# A minibinder against the aromatic face of a four-helix bundle

A phenylalanine stands out from one helix of our target, a bacterial four-helix bundle protein, with a tryptophan beside it. Aliphatic side chains extend this patch, and polar and charged ones surround it.

The target sequence: MQNDKSKFKDEFKRRIYRFALEIIRFIDELPKGNTCKIIGNQLLRSATSIGANIIEASAASSRKDYTNFFNYSLKSANETKFWLALLRDSGKADKDRTNILLKETNEIANILASSILTLKGKR

The starting minibinder, 83 residues long: QKKYDFDNEDDLKAAQSSLRKLFKYLRKWQKKRKEIEDDGDDDEDDMEEAREYIQKAKDAIKDFIYKALGDVDIDVDGLLALL

Structure prediction before any mutation:
């Protein structure tokens, strides 16, 4: 029987995976052109790195390595917010759709930040 | 200053180069901050070096936005606060 902490981690990983799928769909719907291609490629990298770093944390050899992977995931989430906000503010993407993704990115980032503080014993 | 025409291959390569320079300084900042944290080193010179790297990254992203998007009304400081 899974305990509450293990169930939360599994649910969080699924949430990050669904988020990555929504980002891929969002990128496919961006305007044609090399500006959106360049920015979209950066957005794809940062958004998928959120999950990739959490998967790497599962194979970590120490608490320090585990925490470092969460730190990398958080940095990737912040980069994802940056690229989404740039697409919204430049008029390349729909504001309402982009704000939905920004809200989800921010919630993921807050969970990662809280997890890092707990791992470091800093509350 | 000329806005990039990304159908032009030289302008596309220049934009990609600008992004690589941006992430170069961002990664240097992240690495220096991690080194300071890992070593427990609170040396003010090291802290100032970390602040210099992040400032260079901020300057690079402002330059990229201007070159890629032109003189658009974007809150660059607000965007950079997300990093």

All the structures and outcomes here are computed predictions about the interface, and none is measured. Each step mutates the current lead, meaning the best design so far, and mutations carry forward only when the variant improves on it.

## The hydrophobic face and its borders

We begin with A15->L and L79->R. The binder's A15 has no consistent partner, while L79, on its third helix, rests against target F82, A85 and L86. Introduce the pair and what you get is a decline in predicted binding, with no reliable placement of the binder. A charge in that hydrophobic patch is the likely cause, though the two mutations cannot be separated.

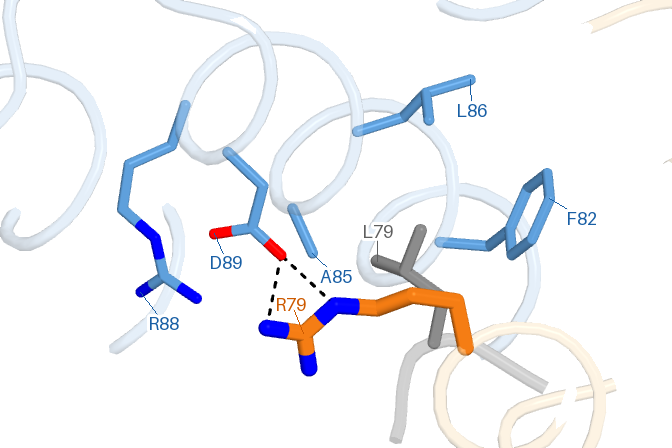
L79->R near target F82, A85 and L86, with the old side chain gray, the new one orange and target residues blue. These views use one predicted model apiece and draw its polar contacts as dashes; some don't hold up in repeat predictions, and the text doesn't count them.

Next, L69->N replaces a leucine on the binder's second helix that touches target T35, L86 and S90. The computed effect is reduced engagement, and the binding geometry becomes uncertain. Asparagine is close to leucine in size, but its amide probably makes a poor cover for a largely nonpolar surface.

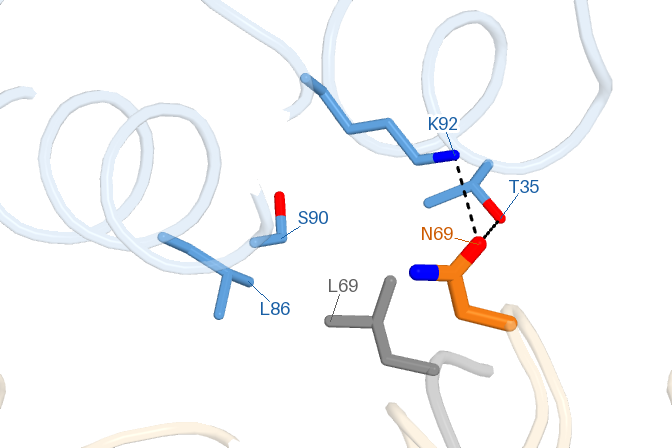
L69->N among target T35, L86, S90 and K92.

On the binder's first helix, L19 lies against target Q42. The model suggests that L19->Q leaves affinity lower than before. Two glutamines could in principle hydrogen bond, but no dependable complex emerges to inspect. My inference is that a long polar side chain costs too much to strip of water here.

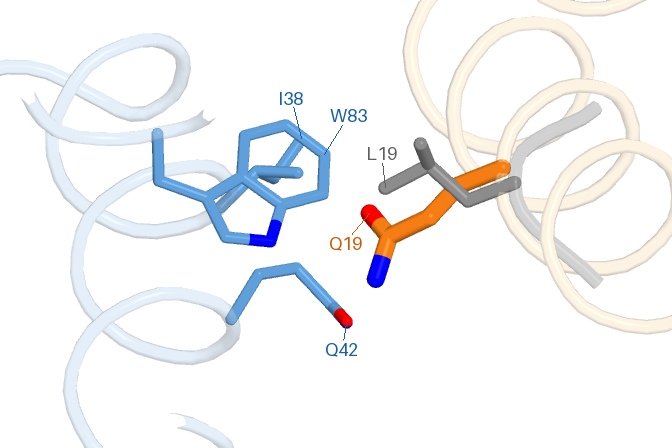
L19->Q, overlaid on the earlier design's pose, with target I38, Q42 and W83.

A68->S adds a hydroxyl to a binder residue that only grazes target T35. So, the variant versus the current lead: they are predicted to bind about the same. The serine makes a backbone hydrogen bond with T35, apparently worth little, and alanine stays.

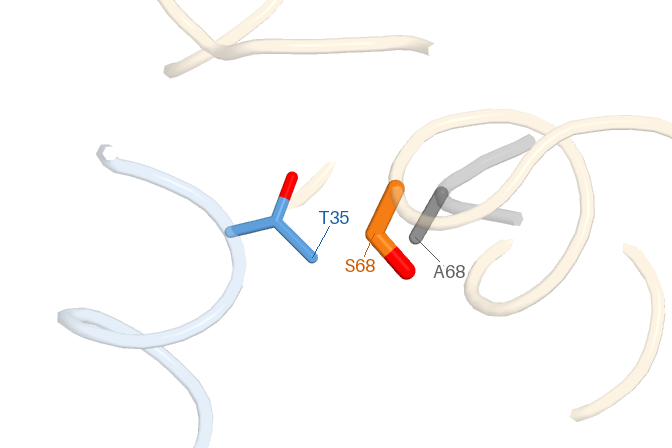
A68->S beside target T35.

The next step pairs L79->F, on the target's F82, A85 and L86 patch, with L83->V, at the binder's last residue, which touches target E79 and F82. The result is modelled as a looser binder than the current lead, and its position on the target is unresolved. The ring may be too bulky, or the valine too short, or both.

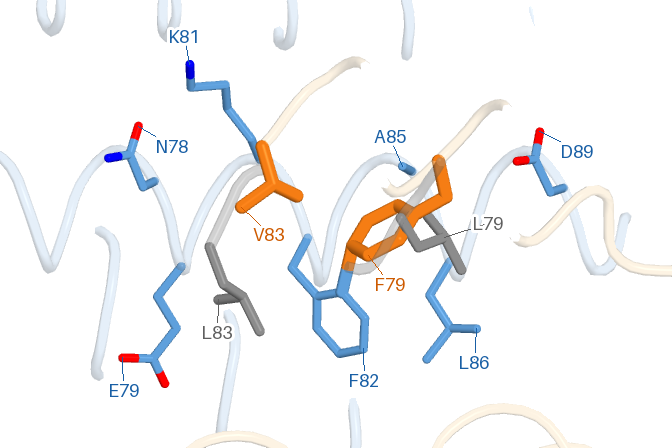
L79->F and L83->V with target E79, F82, A85 and L86.

Now take D7->Y and Q30->E. Binder D7 brushes target N34 from a loop, and Q30 leans on target K75. This form of the binder is expected to grip about as tightly as the current lead. The tyrosine finds no lasting contact, while the glutamate keeps the packing and adds a salt bridge to K75. Water competes well for exposed charges, which may be why the pair brings no net gain.

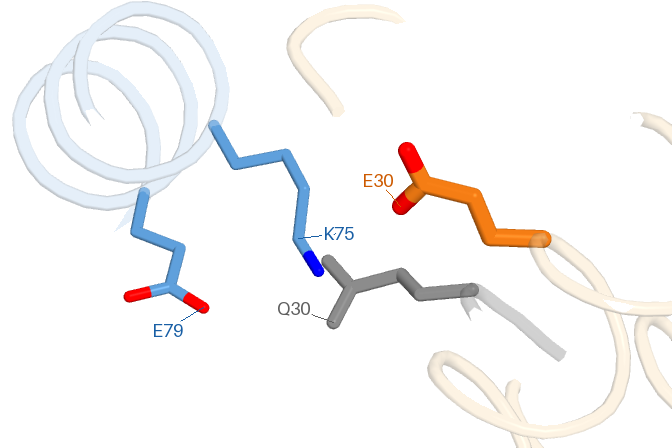
Q30->E near target K75 and E79.

L19->Y and E37->L change the binder's leucine against target Q42 and a glutamate with no regular partner. Make both and predicted binding declines, leaving no trustworthy arrangement of the complex. Tyrosine may crowd the space near Q42, although a contribution from the new leucine cannot be excluded.

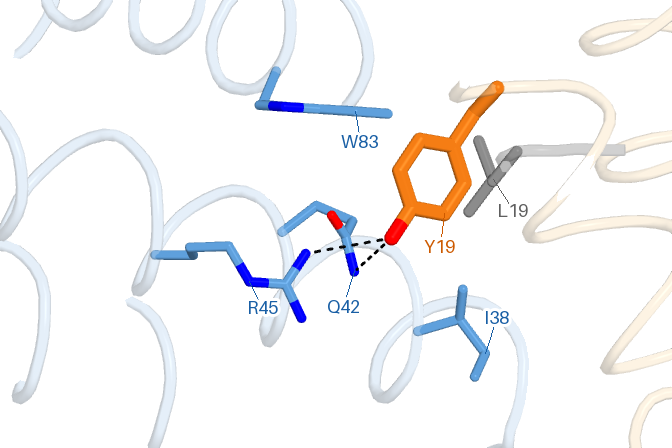
L19->Y with target I38, Q42, R45 and W83.

L19->T and L79->M revisit the binder's leucines facing target Q42 and the F82 patch, respectively. Their computed effect leaves engagement comparable to the current lead's. Threonine touches target W83 instead of Q42, and methionine keeps F82, A85 and L86. Nearby packing shifts, with binder L22 and F23 reaching target F82 and binder L82 leaving target K81. A compact residue at 19 and a flexible hydrophobe at 79 seem tolerable together, but neither is kept.

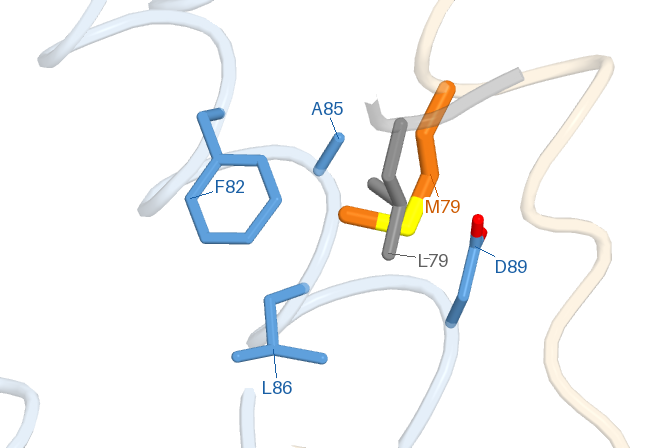
L79->M against target F82, A85 and L86.

Then F6->Y is combined with L69->N. Binder F6 sits on target N34, T35 and I38, with a backbone hydrogen bond to N34, and L69 covers target T35, L86 and S90. The model puts affinity lower than before and settles on no convincing complex. Since L69->N does this alone, we learn little about the tyrosine.

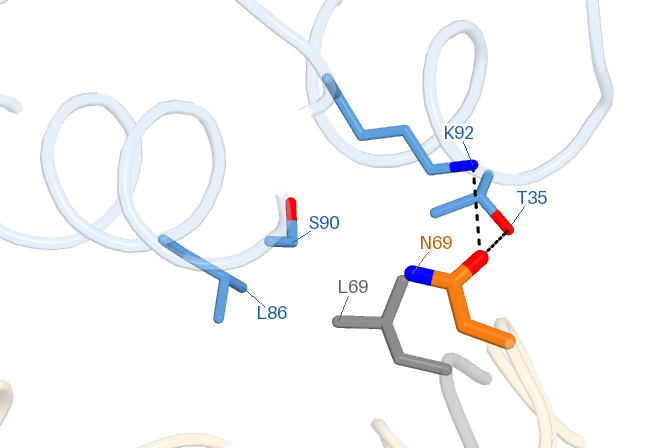
L69->N, from the double mutant, with target T35, L86, S90 and K92.

## Around target F82 and its charged neighbours

L22->F and K34->Q both fall on the binder's first helix, where L22 has no stable contact and K34 just reaches target N68. Set this variant against the current lead and it is predicted to bind far tighter, so it takes over, carrying both mutations forward.

The new F22 meets target F82, while Q34 only skims target N71 and K120. Elsewhere, binder F23 gains target Q42 and binder D38 forms a salt bridge with K120, although binder F6 loses its hydrogen bond to N34 and its packing against T35. Ring against ring is an appealing explanation, but removing a positive charge near target K120 could also help, and this step does not separate them.

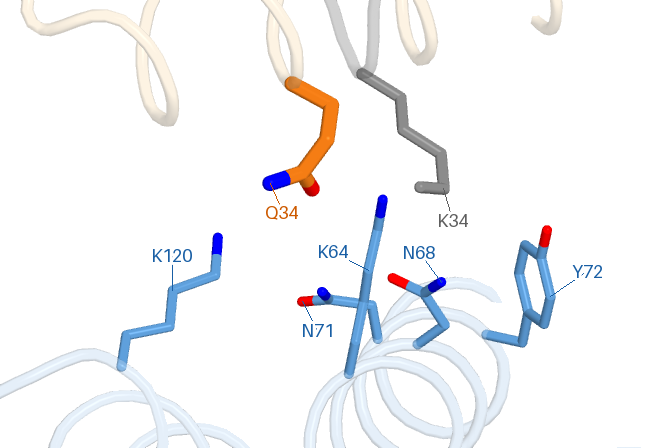
K34->Q with target N68, N71 and K120.

Under evaluation next is L82->D, at a binder leucine lying along target K81. The resulting binder is computed to be far looser than the current lead. That is despite a new salt bridge to K81 and a backbone hydrogen bond to target N78. Meanwhile binder F22 loses target F82, and binder D38 loses target K120, so the local polar gains seem to come at the price of the wider fit.

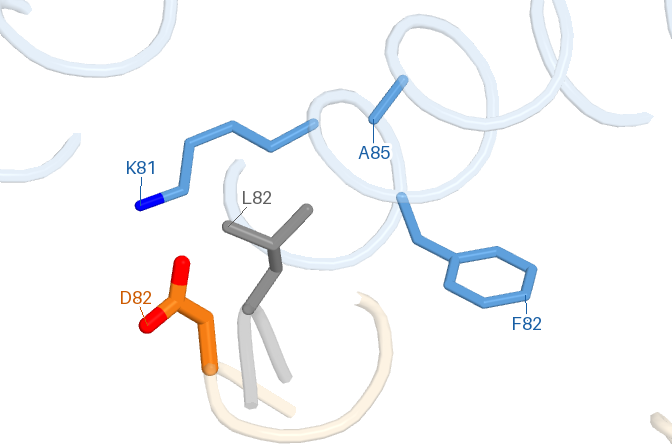
L82->D beside target K81, F82 and A85.

Binder L26 makes only glancing contact with target E79. The L26->I form is predicted to hold the target about as tightly as the current lead. Isoleucine has no persistent partner, binder F23 picks up E79, and the bridge from binder D38 to target K120 goes. Position 26 probably bears little load in this design, and leucine remains.

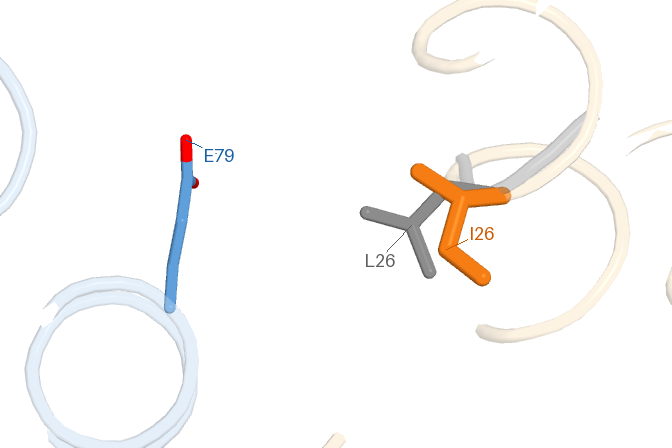
L26->I near target E79.

F22->R puts a charged side chain in place of the binder's ring against target F82. Introduce it and you get a large drop in modelled binding. Arginine makes no sustained contact, and among other rearrangements binder F23 loses target Q42 and binder F64 loses target I39. Arginine can stack on aromatic rings, but here it apparently gives up the packing and supplies nothing equivalent.

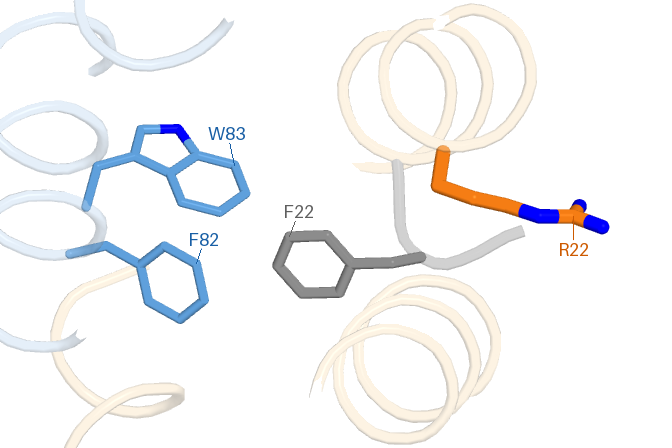
F22->R with target F82 and W83.

## The edges at target T35 and K120

In the current lead, binder A68 has a backbone hydrogen bond with target T35. The predicted effect of A68->L is reduced engagement. Leucine keeps that bond and adds packing against target T35, I38 and I39, but binder F64 loses I39, L69 loses target L86, and F23 loses target Q42. Given that serine is tolerated in the starting design, I suspect size: leucine makes its contacts by displacing its neighbours.

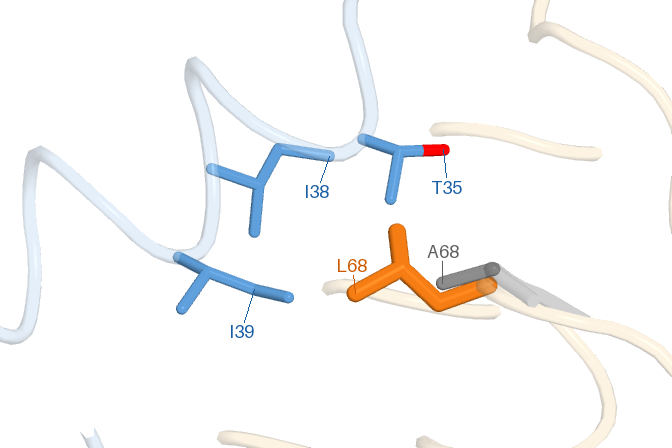
A68->L against target T35, I38 and I39.

E37->D shortens a binder side chain that is only just in touch with target K120. The model suggests that this leaves affinity about where it was. Aspartate forms a salt bridge with K120, but a peripheral ion pair probably earns little, and the mutation is not retained.

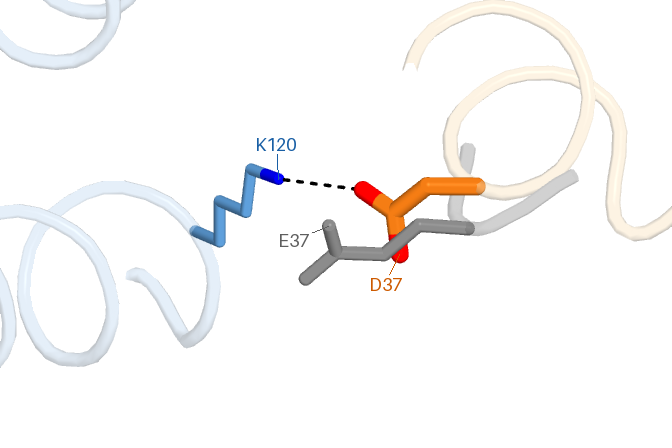
E37->D beside target K120.

## The aromatic patch and its flanks, target D89 and Q42

L79->D is a lone mutation at the binder's leucine on target F82, A85 and L86. So, this variant versus the current lead: it is predicted to bind far more weakly. Aspartate still touches F82 and A85, but it loses L86 and sits close to the negative charge of target D89. The bridge from binder D38 to target K120 also disappears. Lost hydrophobic cover and charge repulsion plausibly add up.

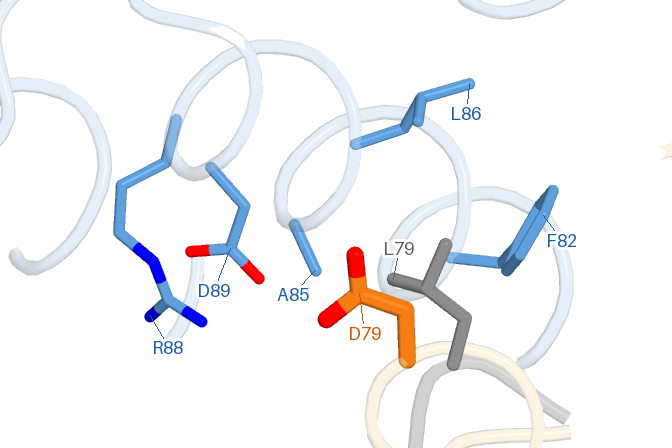
L79->D with target F82, A85, L86 and D89.

With F22->W, it is a larger ring that is tested where the binder meets target F82. The outcome is a looser binder than the current lead, by prediction. Tryptophan still lies against F82, while binder D38 loses its bridge to target K120. That loss also accompanies the neutral L26->I, so the contacts do not fully explain the result; the indole may simply fit less well.

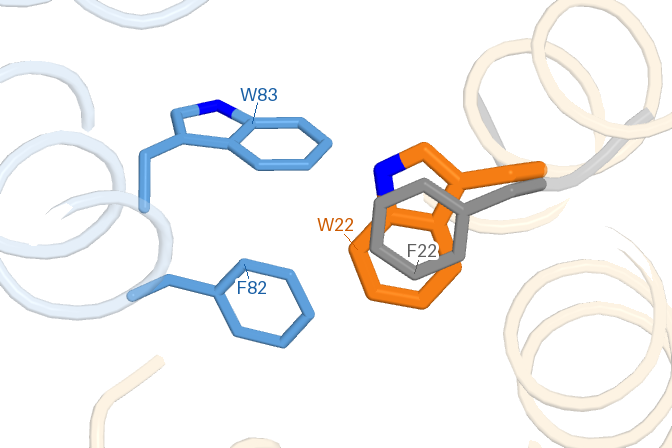
F22->W next to target F82 and W83.

F23->N exchanges a binder ring resting on target Q42 and W83 for a small amide. This form is predicted to grip the target more tightly, and it becomes the current lead. Asparagine hydrogen bonds to Q42. Binder L26 now settles against target E79, I61 reaches target W83, and L83 gains a backbone hydrogen bond to target N78. The amide probably suits its polar partner, and losing the ring may let the surrounding side chains seat more closely.

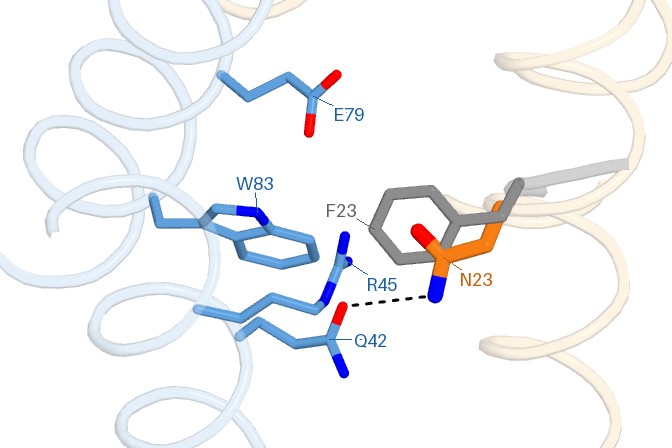
F23->N with target Q42, R45, E79 and W83.

## The whole interface

The best design overall carries L22->F, F23->N and K34->Q. It is predicted to bind far better than the start, and its interface is modelled with confidence.

Its sequence: QKKYDFDNEDDLKAAQSSLRKFNKYLRKWQKKRQEIEDDGDDDEDDMEEAREYIQKAKDAIKDFIYKALGDVDIDVDGLLALL

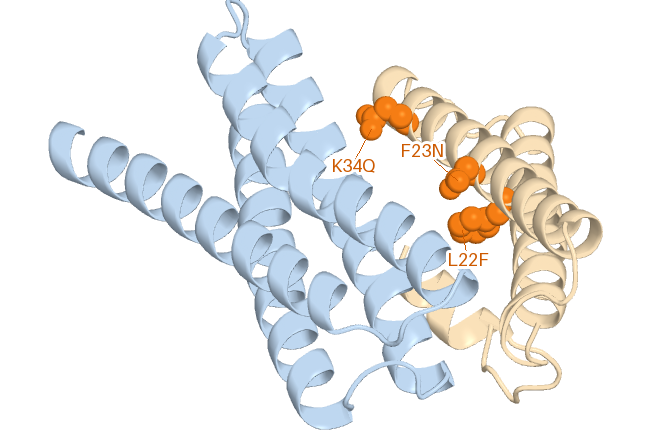
The final complex, with the target pale blue, the binder pale orange and side chains that differ from the start as orange spheres.

The predictions favor a binder that covers target F82, W83 and L86 with well-fitted hydrophobic side chains. At binder position 22 that means phenylalanine over tryptophan or arginine. It means leucine at 69, 79 and 82, with methionine at 79 tolerated in the one pairing tried. Binder I61, I65 and I74 complete this cover, and F6 and F64 lie against target I38, though none of these is varied alone.

Beside target Q42, the predictions favor a small hydrogen-bonding asparagine at binder position 23 and leucine over glutamine at 19. Position 68 does best kept small, and glutamine at 34 comes with the best design without its share being known. The things to avoid are charges on the hydrophobic face, especially an acid near target D89, and bulk that displaces neighbouring contacts. Extra salt bridges at the rim bring no predicted gain by themselves, and are a poor trade for packing around the target's aromatic pair.